# Greasy Ridges and Lysine Partners: Designing a Minibinder for an SCP2 Sterol-Binding Domain Protein

The target is the SCP2 sterol-binding domain-containing protein from Candidatus Methanoliparales.

Target sequence: MAEAKDLIEKLVEEGNKVDAAKAALKGFAGKVIGFELEGEDPKTMGIKVADDGSGTFVEGDIGATVFTIVADGEYWVKVMKGEEDVMKGFMSKKYSIKGNMMQATKLQSLFKIIKL

Starting binder sequence: NIYKKLFEEIVEKYGDSPEFPDKASKLFNLVLDKEENETDPEKRAEYSDLLEEFIKMIKEVRAKQ

Modelled complex:
Amino acid sequence: MAEAKDLIEKLVEEGNKVDAAKAALKGFAGKVIGFELEGEDPKTMGIKVADDGSGTFVEGDIGATVFTIVADGEYWVKVMKGEEDVMKGFMSKKYSIKGNMMQATKLQSLFKIIKL
Amino acid sequence: NIYKKLFEEIVEKYGDSPEFPDKASKLFNLVLDKEENETDPEKRAEYSDLLEEFIKMIKEVRAKQ
Repeated sequence: MAEAKDLIEKLVEEGNKVDAAKAALKGFAGKVIGFELEGEDPKTMGIKVADDGSGTFVEGDIGATVFTIVADGEYWVKVMKGEEDVMKGFMSKKYSIKGNMMQATKLQSLFKIIKL
Repeated sequence: NIYKKLFEEIVEKYGDSPEFPDKASKLFNLVLDKEENETDPEKRAEYSDLLEEFIKMIKEVRAKQ
């Protein structure tokens, strides 16, 4: 079974190949999207977004983030695979968000563009 | 605004119900999709403002749970 870390790396890799995905991330240029995922080692990882909307996977001490997803890794795998709706899961308290929640809602656009 | 009124009604009717996540996410995602596809900056800003209001109401619902 793919771990959440592996899917985030693949999301970054595949997203960097698709103009629409980079366009979806351009609003985060110069910022880091954070994840704290229980069951992963390291637990803390993120996507550092460049000016053109491309991403770089980072882990460990990722610095300040625009928002951080705090979730079980197994749950987040389901979200990234489209098996769980991001907003429904949030409203059901299946995960939490630290920081700018309005910007976190934009992750759903990325998941529509890049099917894992 | 009709979307704001609809969301307020969902909170009022379903805010303490297990149906809230399903009902609220459908309307939220509809408005989010409209905002993402809107090219007119003024109209897009209107959708963004609505989404921020929805988030405020969602936080209030979650705080009561």

The structures and the binding outcomes described here all come from computation; none has been measured in an experiment.

## F28W

F28 sits on the binder's second helix, where it packed against M87, M91 and T105 of the target. This edit exchanged one aromatic side chain for a larger one that also carries a polar N–H group. Computed binding was essentially unchanged, and the template kept F28. In the model, W28 still packed on M87 and T105 and gained a hydrogen bond to Q108, but its contact with M91 was gone, as was a salt bridge between the binder's E35 and the target's K106. Gains and losses may simply have offset each other.

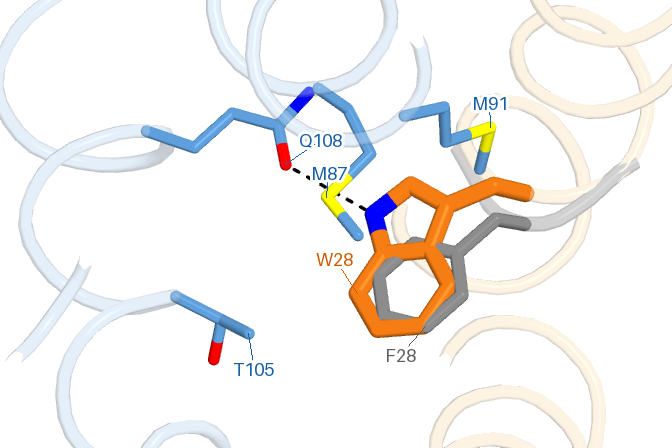
Close-up of F28W, with the old side chain in gray, the new one in orange and target residues M87, M91, T105 and Q108 in blue. Only one of the repeated predictions is pictured each time, with dashes for its possible hydrogen bonds; the description keeps to bonds found in a majority of the models.

## P21N/N29Q

Both edits fell on helix 2. P21 packed on the target's M91 and S92, while N29 hydrogen-bonded to D85 and Q108. The first edit put a polar amide in place of a compact nonpolar ring; the second kept the amide but lengthened the side chain. The pair was strongly disfavored by the calculation, so the template stood. The model gave no reliable placement for the variant, which leaves no new contacts to interpret and no way to divide the blame between the two edits.

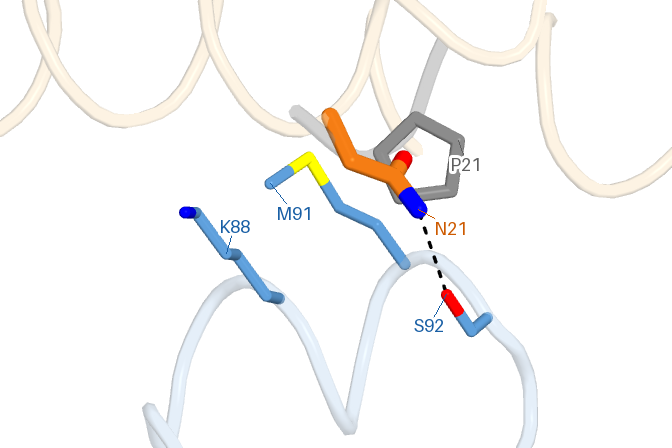
Close-up of P21N, with target residues K88, M91 and S92.

## P21V/F28I

Here two nonpolar residues of helix 2 were exchanged for branched aliphatic ones: P21, which touched M91 and S92, and F28, which lay against M87, M91 and T105. The variant was expected to be a far weaker binder, and neither edit was kept. V21 packed on K88 and M91, and I28 held M87 and M91 but not T105. Nearby, the binder's S25 lost its packing on M87 and M91, and E36 lost its hydrogen bond to S109. Isoleucine's smaller, non-aromatic side chain may fill the space at 28 less well, though the P21 edit could be equally responsible.

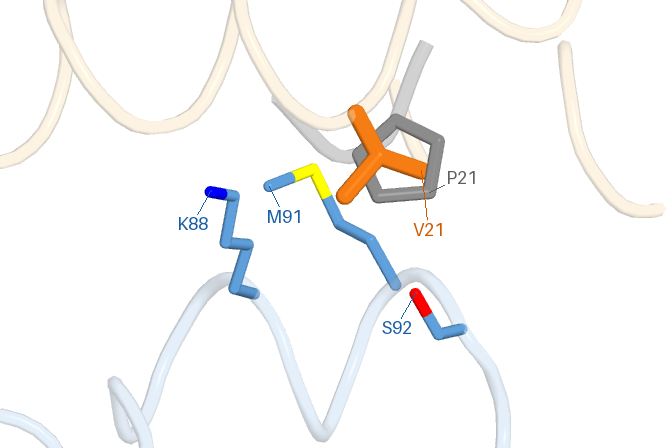
Close-up of P21V, with target residues K88, M91 and S92.

## F28K/Q65W

This variant put a positive charge at position 28, in place of the aromatic ring that met M87, M91 and T105. It also put a large aromatic at position 65, in the binder's C-terminal loop, where Q65 had made only slight contact with M91 and K93. The modelled interface deteriorated severely, and the template was retained. No dependable pose emerged. Lysine is a poor match for a methionine-rich surface, which may have contributed, but the effect of W65 cannot be separated out.

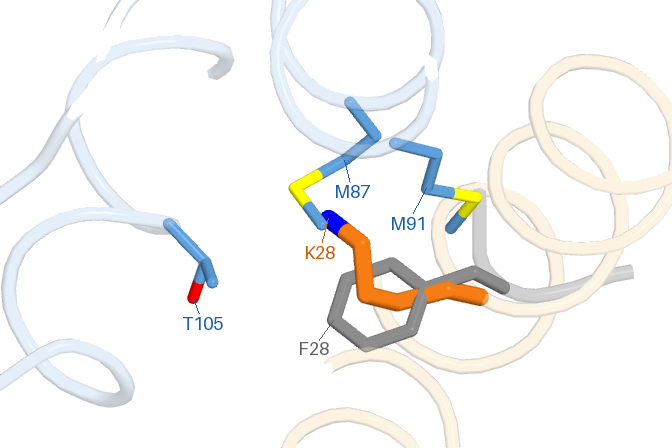
Close-up of F28K, laid onto the earlier design's pose, with target residues M87, M91 and T105.

## I55V/R62K

Both positions are on helix 3. I55 packed on M101 and M102. R62 packed on F90 and K93, its side chain hydrogen-bonded to the backbone of F90, and its own backbone hydrogen-bonded to K93. Each edit was conservative: one trimmed an aliphatic side chain, the other kept the positive charge. The calculation saw no real difference, and the template went forward unaltered. V55 still reached both methionines. K62 kept its packing on F90 and the bond to that residue's backbone, but lost both contacts with K93. Preserving the main character of each side chain was apparently enough.

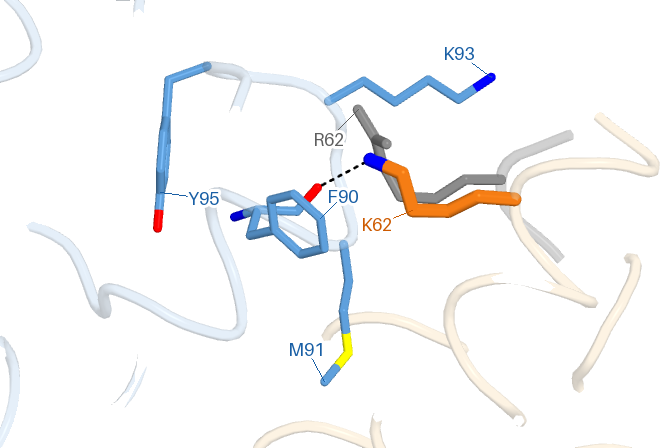
Close-up of R62K, with target residues F90, M91, K93 and Y95.

## P21Y/R62V

P21, in contact with M91 and S92, was replaced by a bulky aromatic. R62, which packed on F90 and K93 and hydrogen-bonded to both, was replaced by a short nonpolar residue. Computed binding went down sharply, and both original residues stayed. The variant had no trustworthy predicted pose. Valine cannot make the side-chain hydrogen bond that arginine and lysine both made at 62, which is one possible factor; the tyrosine at 21 is another.

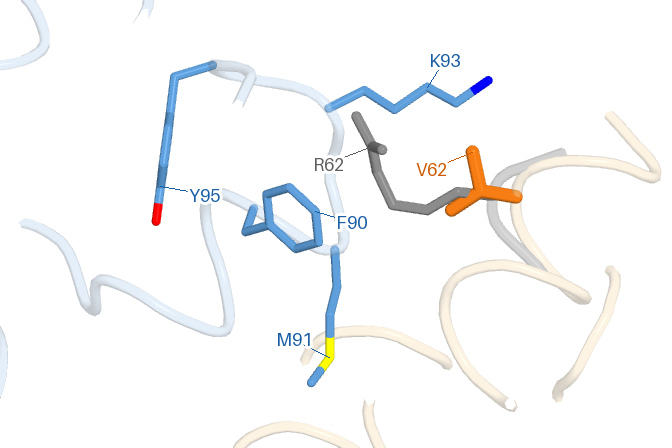
Close-up of R62V, laid onto the earlier design's pose, with target residues F90, M91, K93 and Y95.

## D22E

D22, on helix 2, formed a salt bridge with the target's K88. The edit kept the negative charge and made the side chain one carbon longer. Predicted affinity stayed level, so D22 remained in the template. E22 formed the same salt bridge, which suggests that the charge matters more here than the exact length.

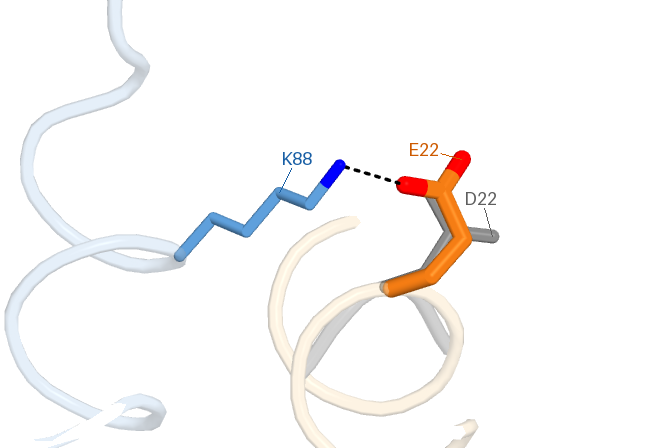
Close-up of D22E, with target residue K88.

## K59Y

K59, on helix 3, packed on M101 of the target. Tyrosine replaced its flexible, charged chain with an aromatic ring. The variant was expected to bind about as well as the template, which was left as it was. Y59 packed on F90 instead of M101, so one hydrophobic contact seems to have been traded for another.

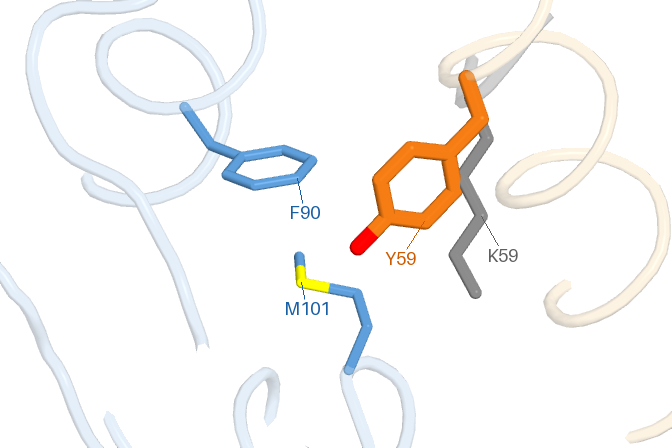
Close-up of K59Y, with target residues F90 and M101.

## S48V

S48 lies on helix 3 at the edge of the interface, with only a marginal contact to M102. Valine exchanged a small polar side chain for a nonpolar one. The modelled interface neither improved nor deteriorated noticeably, and S48 was kept. V48 touched M102 just as lightly, consistent with a peripheral position that has little influence.

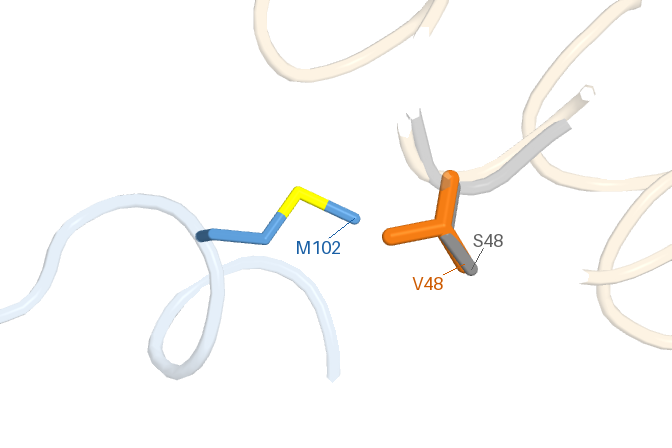
Close-up of S48V, with target residue M102.

## E52A/I55Y

On helix 3, E52 packed on M102 and I55 packed on M101 and M102. The edits cut the first back to a methyl group and made the second a large aromatic with a hydroxyl. The calculation favored neither version over the other, and the template did not change. Y55 kept both methionines, added packing on F90 and hydrogen-bonded to the backbone of M101, while F28 picked up M102. Against that, A52 had only a faint contact with M102, and K59 no longer packed on M101. The new contacts may have compensated for the lost ones.

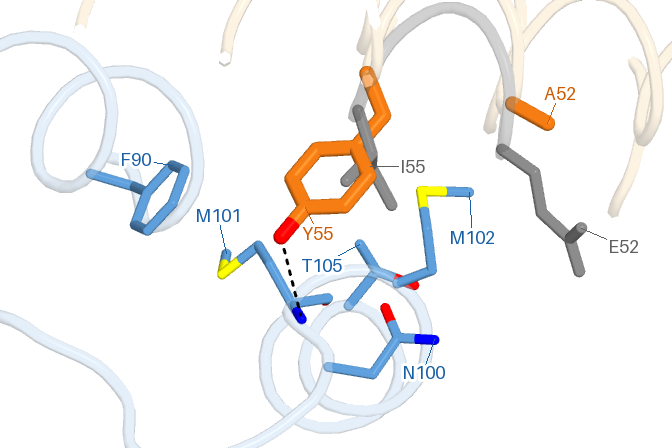
Close-up of I55Y and E52A, with target residues F90, N100, M101, M102 and T105.

## F28D

This single edit replaced the aromatic ring facing M87, M91 and T105 with a short, negatively charged side chain. The calculation disfavored it heavily, and F28 stayed. D28 made only weak contact with M87 and M91 and none with T105. Because nothing else was altered, the loss can be assigned to this position: a small charged group probably cannot replace a broad nonpolar surface among methionines.

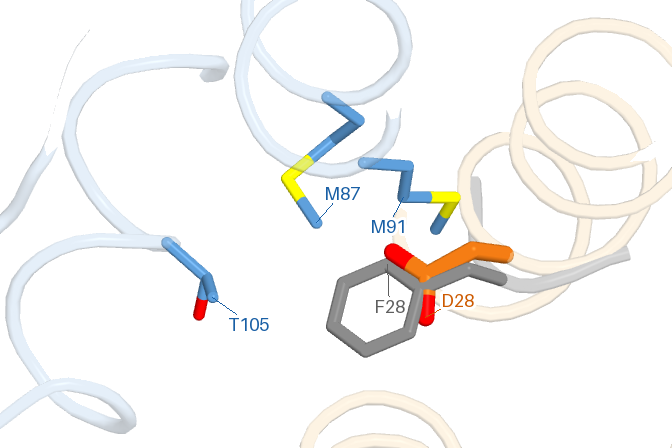
Close-up of F28D, with target residues M87, M91 and T105.

## F28V/I55V

Two hydrophobic residues were trimmed together: F28, packed on M87, M91 and T105, and I55, packed on M101 and M102. The variant was predicted to be a weaker binder, and the template was kept. V28 retained only M87, V55 retained only M101, and S25 lost M91. I55V had been tolerated alongside R62K, so the smaller side chain at 28 is the likelier cause, though this pair does not prove it.

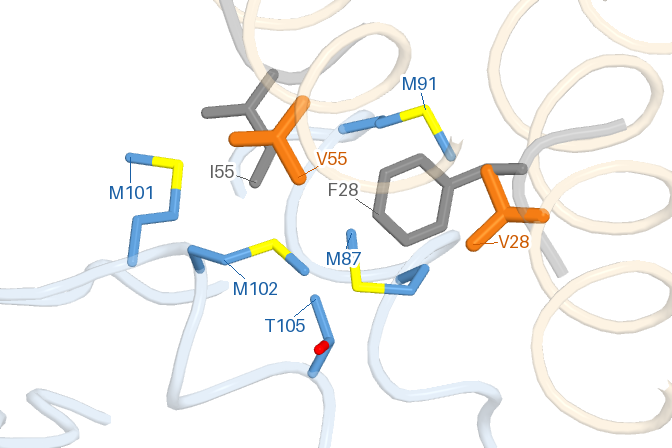
Close-up of I55V and F28V, with target residues M87, M91, M101, M102 and T105.

## D22G/N29G

Both edits removed a side chain from helix 2: D22, with its salt bridge to K88, and N29, with its hydrogen bonds to D85 and Q108. Computed binding fell, and neither glycine was adopted. G22 scarcely met K88, and G29 had no lasting contact with the target. Losing these polar interactions plausibly explains the decline, although glycine can also loosen a helix, and the two positions were not tested separately.

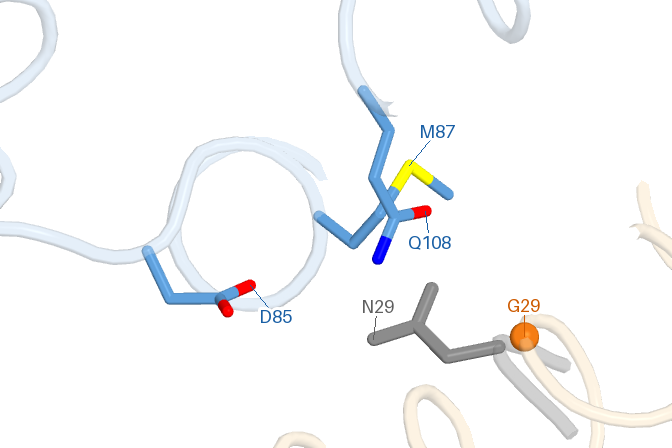
Close-up of N29G, with target residues D85, M87 and Q108.

## F28L/L32E

F28 packed on M87, M91 and T105. L32, one turn further along helix 2, only grazed T105, K106 and Q108. The edits made the first a smaller aliphatic and the second a negative charge. The modelled interface deteriorated, and the template was unchanged. L28 kept M87 alone, and E32 made slight contact with T105 and S109. S25 lost M87 and M91, and N29 lost its bond to Q108. The reduced packing at 28 may be part of the reason; the share due to E32 is unknown.

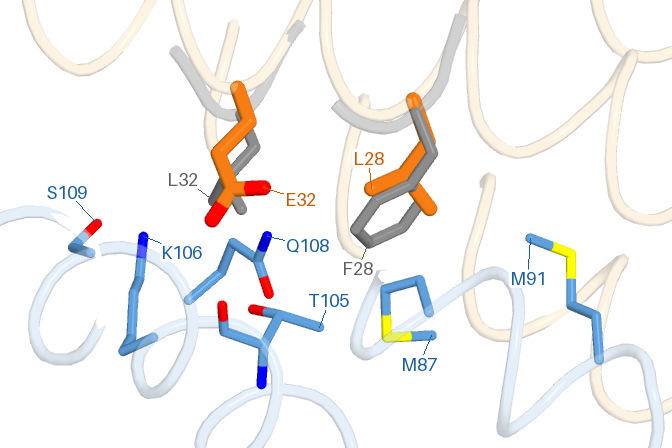
Close-up of F28L and L32E, with target residues M87, M91, T105, K106, Q108 and S109.

## L32F

L32 was edited alone, from an aliphatic side chain that only brushed T105, K106 and Q108 to a larger aromatic one. The calculation favored this variant, and L32F was carried into the template. F32 packed properly on T105 and Q108, so the added size probably turned a loose contact into a real one.

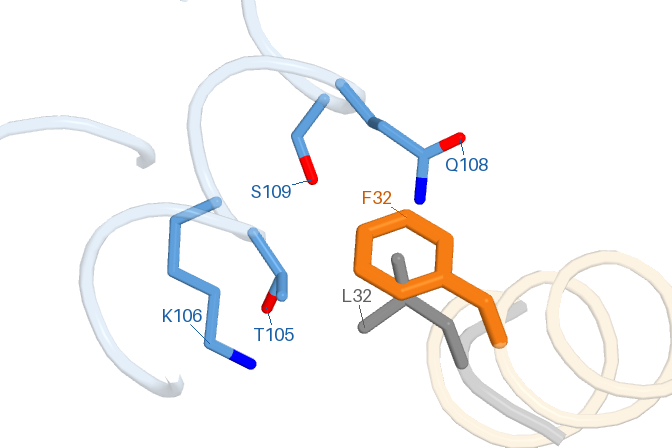
Close-up of L32F, with target residues T105, K106, Q108 and S109.

## E35T/E36N

In the template now carrying F32, these edits removed two neighboring negative charges from helix 2. E35 formed a salt bridge with K106; E36 formed one with K112 and hydrogen-bonded to S109. The variant was expected to bind less well, and both glutamates stayed. T35 had no stable contact with the target, and N36 only skimmed S109. Loss of charge pairing with the lysines is a reasonable explanation, but the pair does not show which glutamate mattered more.

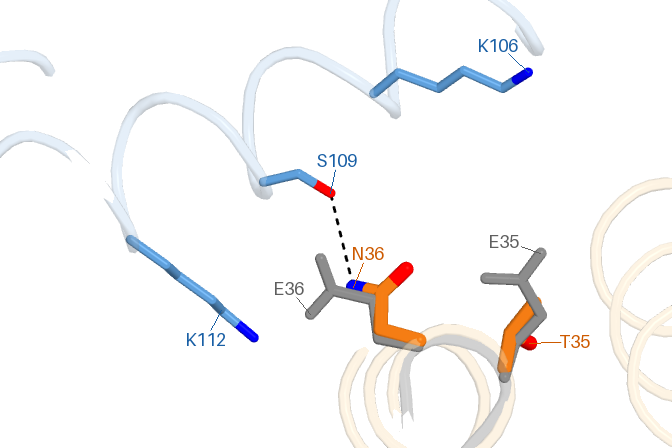
Close-up of E36N and E35T, with target residues K106, S109 and K112.

## F20W/F28W

Two phenylalanines on helix 2 became tryptophans: F20, which packed on M91, and F28, which packed on M87, M91 and T105. Computed binding went up, and both edits joined F32 in the template. W20 kept M91 and hydrogen-bonded to its backbone. W28 kept all three of its contacts and added a hydrogen bond to Q108. Elsewhere, F32 reached S109, Q65 bonded to the backbone of M91, and P21 exchanged M91 for K88; S25 lost M87, and E35 lost its salt bridge with K106. Larger aromatics that can also hydrogen-bond appear to suit this surface. F28W had made no difference before F32 was present, and F20W was never tried alone, so the gain belongs to the combination.

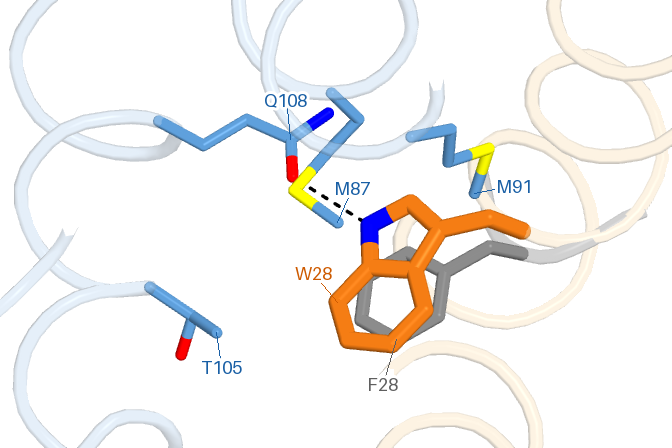
Close-up of F28W, with target residues M87, M91, T105 and Q108.

## L6E/A24G

L6, on helix 1, had no stable contact with the target; A24, on helix 2, packed on M91. The edits introduced a charge at the first and removed a methyl group at the second. Predicted binding held steady, and neither edit was adopted. E6 remained away from the target, and G24 kept only a light touch on M91. W28 lost M91, while Q65 gained packing on K93. The contacts do not clearly account for the even result.

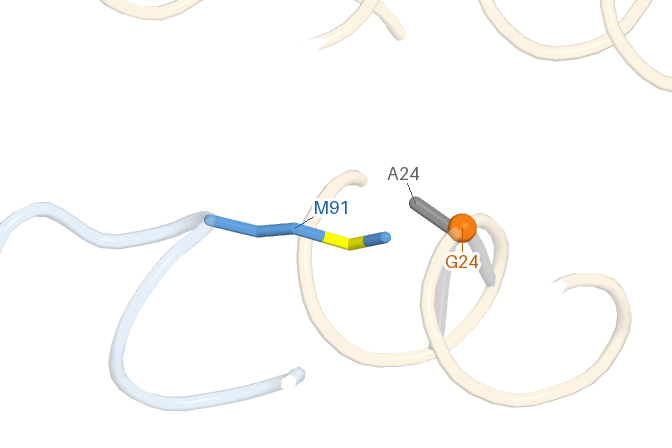
Close-up of A24G, with target residue M91.

## The final design

The best design carries L32F, F20W and F28W, and its computed binding is far better than that of the starting sequence.

Final binder sequence: NIYKKLFEEIVEKYGDSPEWPDKASKLWNLVFDKEENETDPEKRAEYSDLLEEFIKMIKEVRAKQ

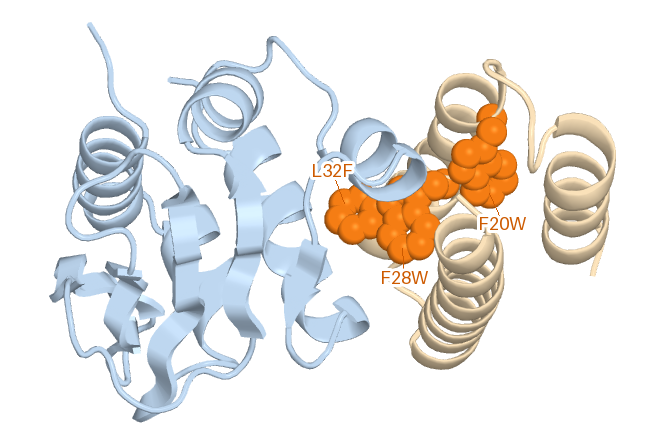
The whole final complex, with the target in pale blue, the binder in pale orange and the side chains that differ from the start shown as orange spheres.

## What this target wants from a binder

The predictions favor a broad aromatic face on helix 2, set against the target's M87, M91 and T105. Position 28 is the clearest case. Aspartate alone was very costly there, and every variant with lysine, isoleucine, valine or leucine also fell, though each of those carried a second edit. Phenylalanine and tryptophan both worked. At 32, phenylalanine beat leucine by packing on T105 and Q108. Tryptophan at 20 is promising, but was seen only together with W28.

Around that face, the predictions favor acids opposite the target's lysines. Aspartate and glutamate served equally well at 22, facing K88. Keeping E36 near K112 and S109 looks prudent; E35 seems less critical, since its salt bridge disappeared even in the best design. N29, which bridges D85 and Q108, is best left alone, as both variants that altered it lost ground, each with a partner edit.

Helix 3 is more forgiving. Position 55 accepted valine or tyrosine against M101 and M102, and 59 accepted tyrosine. At 62, a long, positively charged side chain near F90 is the safer choice: lysine was tolerated, while valine appeared only in a variant that failed badly in the model.

The predictions advise against charge or reduced bulk at 28, and against stripping the acids from helix 2. They also urge caution at P21, where asparagine, valine and tyrosine all accompanied large losses, although never as single edits.